Designing a nanobody against a Pseudomonadaceae HAD hydrolase-like protein

The surface this nanobody covers is a patch of helices and adjoining loops on a HAD hydrolase-like protein from Pseudomonadaceae. It offers a mix of nonpolar side chains, polar side chains and exposed backbone.

Target sequence: MTTTIIFDAFGTLLEIKNRRSPYLKILREGRRQGRRPQADDSYQLMTQSLGLQEAADYFGIELSPELLQHAERSLEEELANISAFPDALEAVALLQGAGLRLGVCSNLAQPYGSSIRHLFPDLDAYGFSFEIGFVKPEPMIYQATCALLGVQPNCGLGGQDRVVMIGDSQRCDRDGPRAVGIMGFHLQGSGHQGITNLVDFAHSVLAETTSI

Starting nanobody: EVQLVESGGGVVQPGRSLRLSCAASGFTLSKSIMHWVRQAPGKGLEWIGNILRSGTTQYNPSLKSLVTISRDDSTNTLYLQMNSLRAEDTAIYYCARGGHSRRERERNGGGFGSWGKGTLVTVSS

In silico complex, binder last:
């Protein structure tokens, strides 16, 4: 029996410092052009493979070349400000060194996927919402991520694999996974009880997998 | 309203090929991410793969060499080609829509999006 670990990405493995919000710039331009904002605008950006021009086209927003160039520069700057948490790098190295299968399950827009692959290039699978077409905590994103990892979590219907997930959202990384047979854990900030860093989490997983 | 109708199932012999269809109405299929999933008797739901708006496909690695997902935009129809069928491929096969509004998802069955009734494939020697 092999334990598989699924990580949330932003807020868990890596962070964006100094956000520029390039997609928000596009939506603000749409409002200036008379487009009424929709409640599902973020959901569409996270569930479809849309770069900045494609997002504008999807929403029916015309971008001048100057505005597109400005938004592209903002995106480039934001991507350059993505960095991995030190404890995430150490935890992933420990778990990989022990032979565990590791993956990511992330709600994100298309351009940010390359940053995850760059900073954590040797994961066994990447479950990206813009490729799967669903976001956490919708069940399909976890099921597709598990399939990409070659595992079926135990939900009482024939799954036998031990699958663990951790992330900084109780709803998306603890409760959502639990509804599909994944052992979900909430990564909390310092000063809280429970799991507050990924290195301690990794040691706990390894101690459990070496027990008989 | 949004509807998905699977067809093409039936009883087939091991080793044969079968193509399933999913006719979509109420939305433009090529503007959504579309999925194939299946459920074998006594087993949980198994994701087969998807096709993105661009036409790019992803597959369950255990099935990748056996299946192909395609679509025909002129008929608004999704296809699943299955080759070298085995007894373990016996299942109900469903198509599902992703990337649609939250209101539509909640109306049509929560986080799996719109689903059809499925088409049964029985592989029997």
């Amino acid at each position: 029996m092999t334990t598989t670990i699924i990580f949330d990405a932003f807020g868990t493995l890596l962070e964006i410092k100094n956000r520029r919000s390039p997609y928000l710039k596009i939506l603000r331009e749409g409002r200036r052009q008379g487009r009424r904002p929709q409640a599902d605008d973020s959901y569409q950006l996270m569930t479809q493979s849309l770069g900045l021009q494609e997002a504008a086209d999807y929403f029916g927003i015309e971008l001048s070349p100057e505005l597109l160039q400005h938004a592209e520069r903002s995106l480039e700057e934001e991507l350059a400000n993505i960095s991995a948490f030190p404890d995430a790098l150490e935890a992933v190295a420990l778990l990989q060194g022990a032979g565990l299968r590791l993956g990511v399950c992330s709600n994100l827009a298309q351009p940010y996927g390359s940053s995850i692959r760059h900073l954590f290039p040797d994961l066994d699978a990447y479950g990206f919402s813009f490729e799967i077409g669903f976001v956490k905590p919708e069940p399909m994103i976890y099921q597709a991520t598990c399939a990409l990892l070659g595992v079926q979590p135990n939900c009482g219907l024939g799954g036998q694999d031990r699958v663990v997930m951790i992330g900084d959202s109780q709803r998306c990384d603890r409760d959502g996974p639990r509804a599909v047979g994944i052992m979900g854990f909430h990564l909390q900030g310092s000063g809280h009880q429970g799991i507050t860093n990924l290195v301690d989490f990794a040691h706990s997983v390894l101690a459990e997998t070496t027990s008989i | 309203e949004v509807q998905l109708v699977e067809s093409g199932g039936g009883v087939v012999q091991p080793g044969r090929s079968l193509r399933l269809s999913c006719a979509a109405s109420g939305f433009t299929l090529s503007k959504s991410i579309m999925h194939w999933v299946r459920q074998a008797p006594g087993k949980g739901l198994e994701w087969i793969g998807n096709i993105l708006r661009s036409g790019t496909t992803q597959y369950n690695p255990s099935l990748k060499s056996l299946v192909t997902i395609s679509r025909d935009d002129s008929t608004n129809t999704l296809y699943l080609q299955m080759n070298s069928l085995r007894a373990e491929d016996t299942a109900i096969y469903y198509c599902a829509r992703g990337g649609h509004s939250r209101r539509e998802r909640e109306r049509n069955g929560g986080g799996f999006g719109s689903w059809g009734k499925g088409t049964l494939v029985t592989v029997s020697s």

Every structure and binding outcome described here is computed rather than measured. Residues are numbered sequentially along each chain, not by an antibody scheme. Target residues are always marked as such, and all others belong to the binder.

At the start, framework residues V37, W47, N60 and P61 lie against a helix carrying target M140, A144, A147 and L148. Among the binding loops, CDR1 and CDR2 meet target Q48 and the target stretch from E131 to F134, while CDR3 reaches target D40, Y43, G133 and E138 to M140. Each mutant is made from, and compared with, the best design so far, called the parent.

1. What does H35V+H100F do to the predicted strength of the complex? Result: It strengthens it. In CDR1, H35 hydrogen-bonds to the backbone of target I132 and rests against target I132 and F134, whereas V35 only grazes them. In CDR3, position 100 trades light contact with target Y43 and Q44 for light contact with target Y43 and E138. Among other shifts, R53 loses its hydrogen bond to target Q48, while L45 and W47 settle onto target M140. Better burial of that methionine may outweigh the lost bonds, though the two mutations cannot be separated. This mutant becomes the parent.

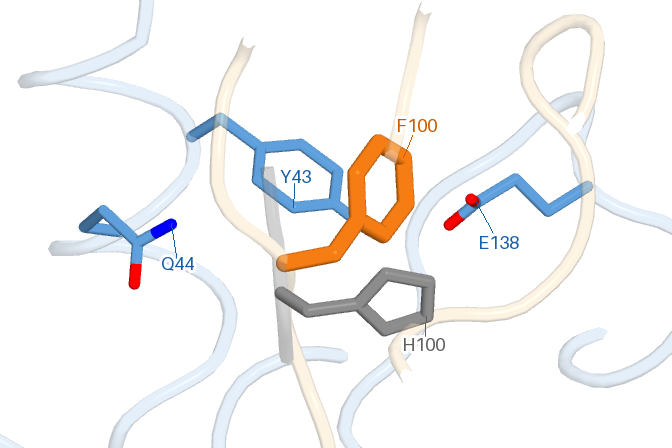
H100F beside target Y43, Q44 and E138, with the old side chain gray, the new one orange and target residues blue, as in all close-ups. The close-ups each come from a single predicted structure, whose polar contacts are dashed; the text counts only contacts that most of the models share.

2. Relative to the parent, is I33S+R105S predicted to be a tighter or a looser binder? Result: Tighter. I33 in CDR1 presses against target Q48, E131 and G133, whereas S33 forms a hydrogen bond from its backbone to target Q48. A smaller, polar residue may let the main chain approach the glutamine. In CDR3, R105 only brushes target Y43 by now, so little is lost when S105 makes no lasting contact. Both mutations are carried forward.

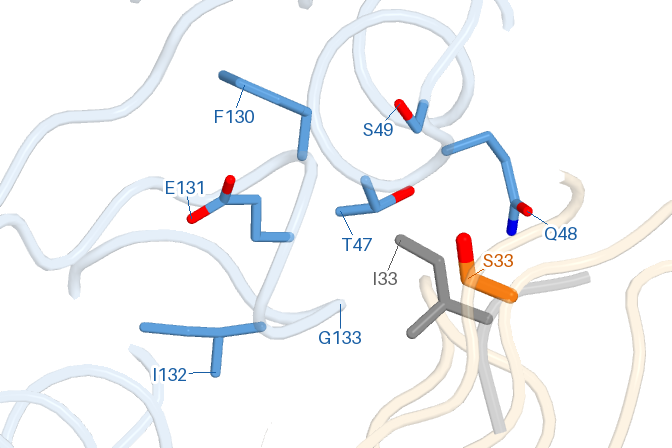
I33S among target T47, Q48, E131, I132 and G133.

3. Up, down or flat: where does predicted binding go after G99Y+S101K? Result: Far down. In the parent's CDR3, the backbone of G99 hydrogen-bonds to target Y43 and to the backbone of target G133, while S101 skims target E138. The mutant cannot be placed reliably, so its contacts are unknown. Such a close approach of main chains plausibly leaves little room for a tyrosine ring. The parent stays.

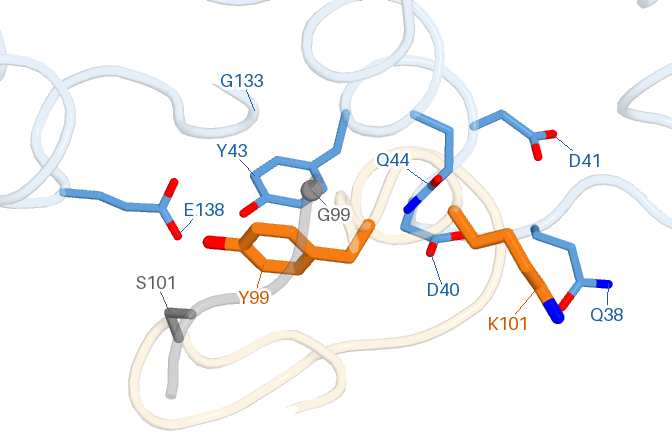
G99Y+S101K laid onto the parent's pose, near target Y43, Q44, G133 and E138.

4. Is it true that G99M+F112L would leave predicted binding unaffected? Result: No, it would drop. M99 leans on target Y43 but lacks glycine's backbone hydrogen bonds. Further along CDR3, L112 meets target F134 and M140, where F112 has no stable partner. The binder shifts, gaining contacts with target Y58 and Q44 but losing those of S33 with target Q48, L45 with target M140 and R53 with target L50. The new nonpolar contacts apparently do not repay the displacement, and neither mutation is kept.

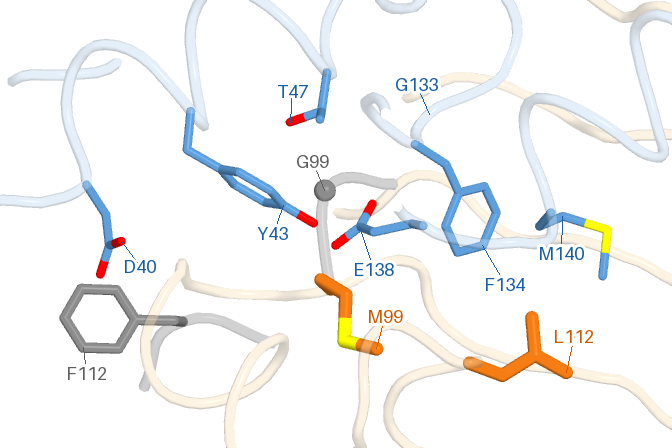
G99M+F112L with target Y43, G133, F134 and M140.

5. Is R97E+G99L expected to be a stronger or weaker binder than the parent? Result: Much weaker. R97 in CDR3 has only a glancing contact with target Y58, whereas G99 supplies backbone bonds to target Y43 and G133. No dependable binding arrangement emerges for the mutant. Crowding at position 99 is again a likely cause, although the charge reversal at 97 may contribute. The parent is unchanged.

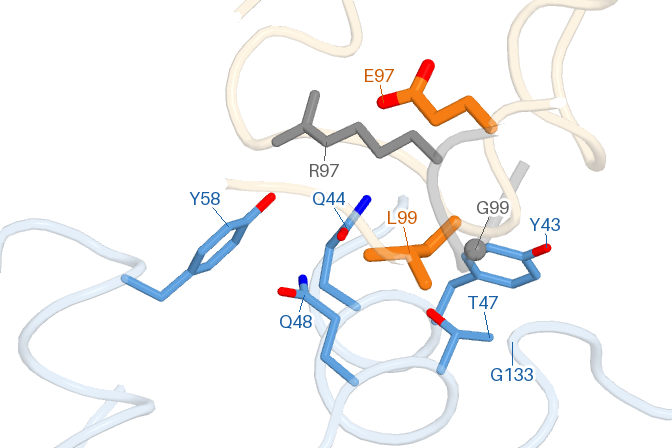
R97E+G99L with target Y43, Q48, Y58 and G133.

6. What does R53K+R97K do to predicted affinity for the target? Result: It lowers it. R53 in CDR2 lies against target L50, while K53 instead forms a salt bridge with target E54. K97 gives up the faint contact with target Y58, and the S33 backbone bond to target Q48 disappears. Preserving charge does not preserve contacts, and a surface salt bridge, which competes with water, may be poor compensation. Both arginines stay.

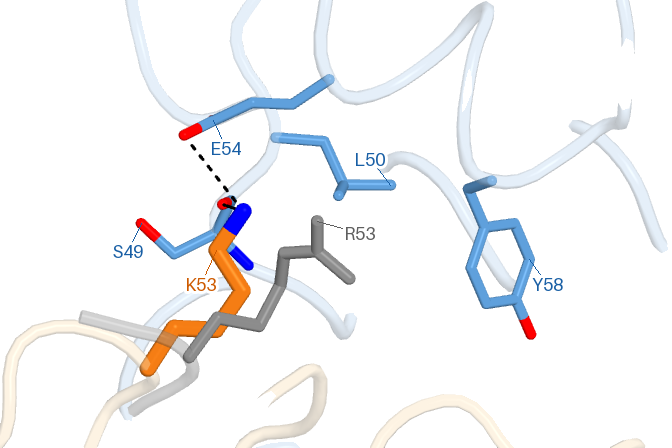
R53K near target S49, L50, E54 and Y58.

7. What does R97W+F112Y do to the modelled strength of the complex? Result: It weakens it. W97 only grazes target Q48 and Y58, while Y112, unlike the parent's phenylalanine, sits against target E138 and P139. Meanwhile, the backbone bonds from G98 to target Q48 and from G99 to target G133 are lost. This suggests that changes flanking the glycines can pull them out of position. The mutant is set aside.

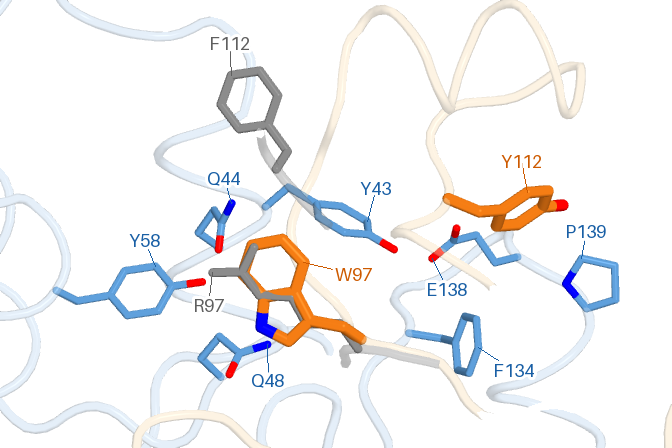
R97W+F112Y, with the parent laid onto the mutant's pose, near target Q48, Y58, E138 and P139.

8. Compared with the parent, is N50R+G98Y+S101K predicted to bind more tightly or more loosely? Result: Far more loosely. In the parent, N50 in CDR2 bonds to the backbone of target E131 and touches target I132, and the G98 backbone bonds to target Q48. The mutant docks differently. R50 bonds to the backbone of target G133 and lies on target F134, Y98 contacts target F134 and M140 and bonds to target E138, and K101 loses serine's light touch on that glutamate. The larger side chains probably do not fit the original arrangement, and none is kept.

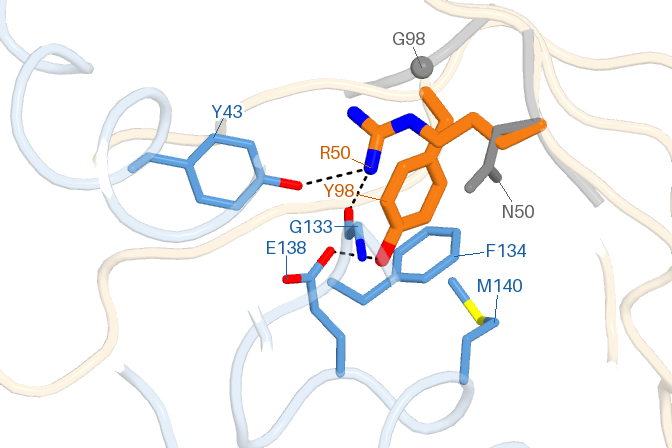
N50R+G98Y, with the parent laid onto the mutant's pose, near target G133, F134, E138 and M140.

9. Is computed binding up, down or flat after S32I+N50Y+S101M? Result: Sharply down. I32 in CDR1 rests on target Q48 and Y58, and M101 on target F134, where both serines make only marginal contacts. Y50 lies against target E131 and hydrogen-bonds to it, replacing asparagine's bond to that residue's backbone and its contact with target I132. G99 gains a bond to target T47, and R103 a salt bridge with target D40. These apparent gains do not explain the outcome. The parent stays.

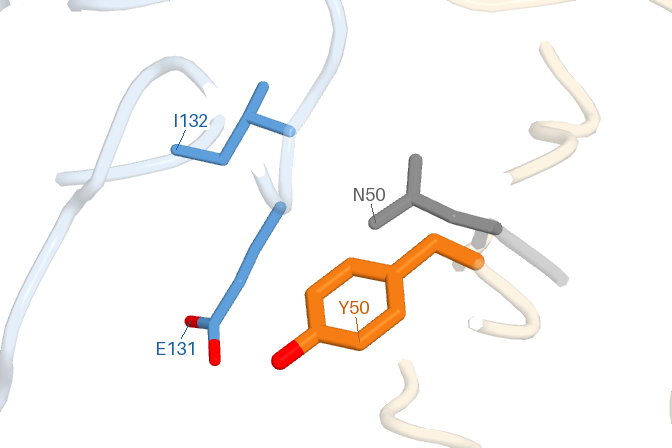
N50Y beside target E131 and I132.

10. Would S33T+L52Q+R102N leave predicted binding unaffected? Result: No, it would rise. T33 keeps the backbone bond to target Q48 and adds one from its side chain, perhaps because threonine's methyl group helps orient the hydroxyl. In CDR2, Q52 lies against target E131 as leucine does, but is a more polar neighbour for a glutamate. Position 102 in CDR3 has no lasting contact either way. The gain comes despite losing the N50 bond to target E131 and the W115 contact with target F134. All three mutations pass together into the new parent.

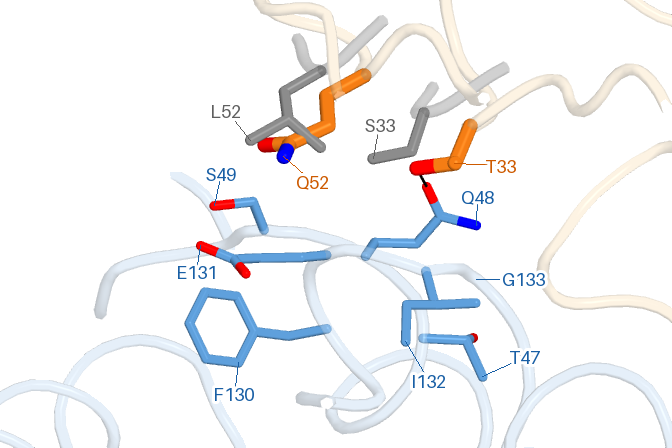
S33T+L52Q among target T47, Q48, E131 and G133.

11. Is T33S+R107Q a stronger or weaker predicted binder than the parent? Result: Weaker. S33 loses threonine's hydrogen bonds to target Q48 and only brushes that residue and its surroundings, although N50 regains its bond to target E131. Neither R107 nor Q107 in CDR3 engages the target, which points to position 33 as the likelier cause without proving it. The parent is retained.

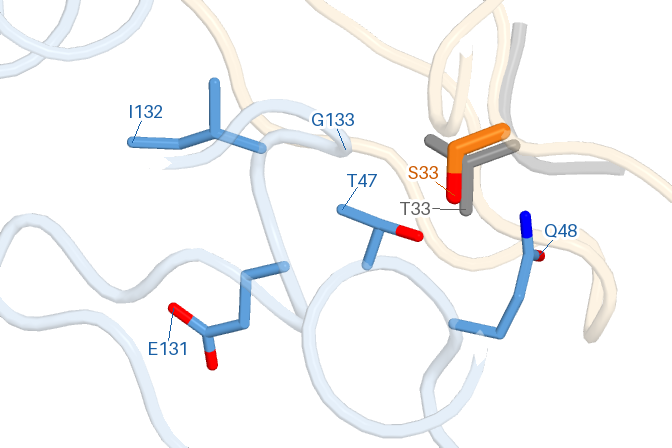
T33S with target T47, Q48, E131, I132 and G133.

12. What does N50E+G98F+N108S do to expected affinity? Result: It lowers it greatly. In the parent, N50 lightly touches target E131 and I132, the G98 backbone bonds to target Q48, and N108 in CDR3 skims target D40. The mutant finds no trustworthy position on the target. A ring at 98 may crowd the interface, as suspected in mutant 8, and E50 may be repelled by target E131. Nothing is carried forward.

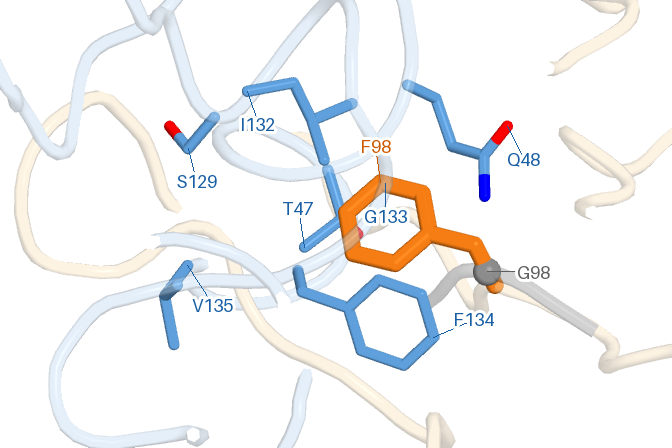
G98F laid onto the parent's pose, near target T47, Q48, I132, G133 and F134.

13. How does G99L+R107V change the computed strength of the complex? Result: It weakens it severely. In this parent, the G99 backbone bonds to target Q44 and G133, and R107 has no steady partner. As in mutant 5, the complex cannot be modelled with confidence. The two mutants share only G99L, which makes the leucine the leading suspect. The parent stands.

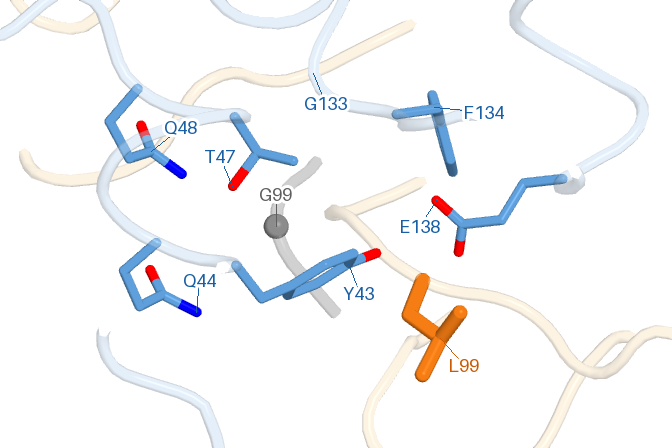
G99L laid onto the parent's pose, near target Y43, Q44, T47 and G133.

14. Relative to the parent, is T33M+R103H modelled as a tighter or a looser binder? Result: Looser. M33 lies on target E131 and G133 instead of bonding to target Q48, and H103 in CDR3 adds only a faint touch on target A39, where arginine has none. N50 recovers its bond to target E131, but G98 lets go of target Q48, R53 of target L50 and Q58 of target L148. Like the original isoleucine, methionine seems too large and nonpolar for this spot. Neither mutation is kept.

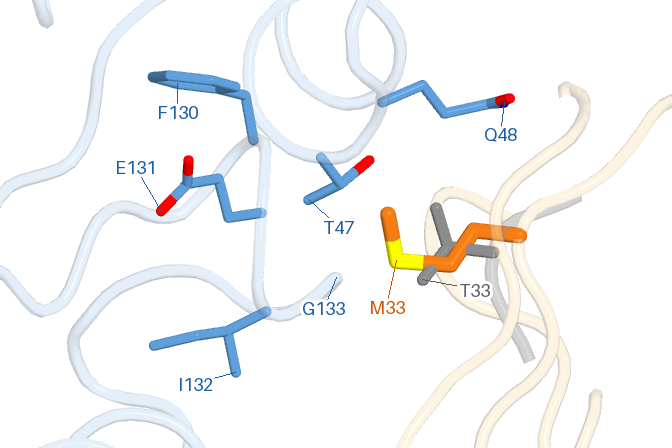
T33M among target T47, Q48, E131 and G133.

15. Up, down or flat: how does predicted binding respond to S101T+R107K? Result: Flat. S101 grazes target Y43 and E138, T101 grazes only the latter, and position 107 remains unengaged. Conservative changes at these peripheral CDR3 positions appear to matter little, and the parent stays.

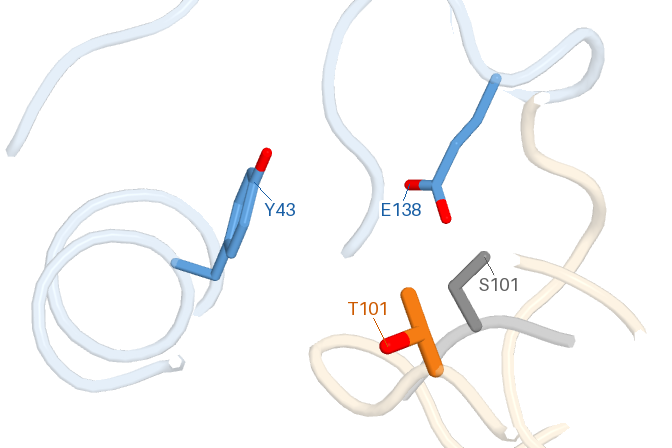
S101T beside target Y43 and E138.

16. Is it true that K31F+G99F+S105D would leave modelled binding as it is? Result: No, it would drop steeply. In the parent, K31 in CDR1 has only slight contact with target Q48 and Y58, while G99 holds target Q44 and G133 through its backbone. Position 105 has shown no lasting contact as a serine. The mutant's placement is too uncertain to yield contacts, but the outcome fits every other replacement of G99, suggesting that a large side chain obstructs the loop. These mutations are dropped.

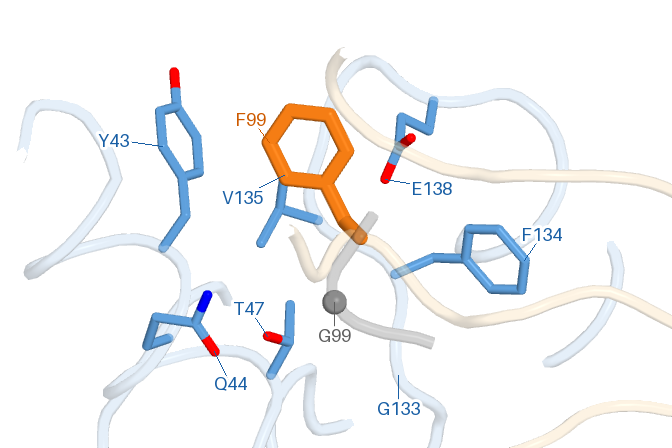
G99F with target Y43, Q44, T47, G133 and F134.

The best design overall is mutant 10, which differs from the start by I33T+H35V+L52Q+H100F+R102N+R105S. It is predicted to bind far better than the starting nanobody, with moderate confidence in the modelled interface.

Final nanobody: EVQLVESGGGVVQPGRSLRLSCAASGFTLSKSTMVWVRQAPGKGLEWIGNIQRSGTTQYNPSLKSLVTISRDDSTNTLYLQMNSLRAEDTAIYYCARGGFSNRESERNGGGFGSWGKGTLVTVSS

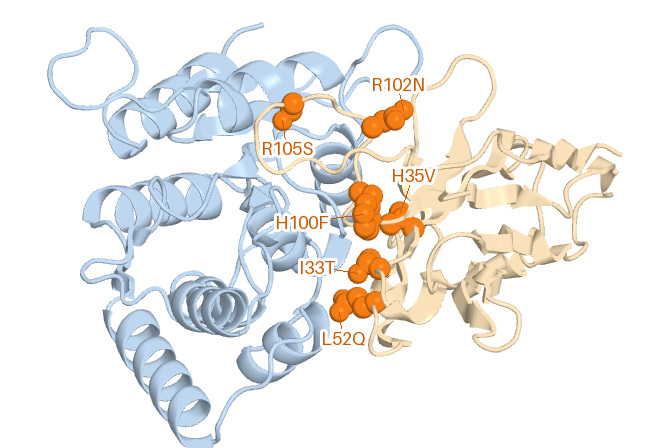
The whole final complex, with the target pale blue, the binder pale orange and side chains that differ from the start as orange spheres.

Against this target, the predictions favor a close-fitting polar contact beside a nonpolar one. On the polar side, they favor a small hydroxyl-bearing residue at 33, preferably threonine, bonded to target Q48. They also favor glycines at 98 and 99, whose backbones reach target Q48, Q44 and G133. On the nonpolar side, V35 meets target F134, while V37, L45 and W47 cover target M140. W47, Q58, N60 and P61 together extend that cover over target A144, A147 and L148. In CDR2, the favored design places Q52 against target E131 and the long side chain of R53 against target L50.

Conservative changes at 101 and 107 appear tolerated. The predictions disfavor mutants with bulky residues at 98 or 99, large nonpolar residues at 33, large or charged replacements for N50, or substitutions at R53, R97 or F112, although each of these is seen only alongside other mutations. Above all, they disfavor gaining side-chain contacts at the expense of the backbone hydrogen bonds to target Q48 and G133.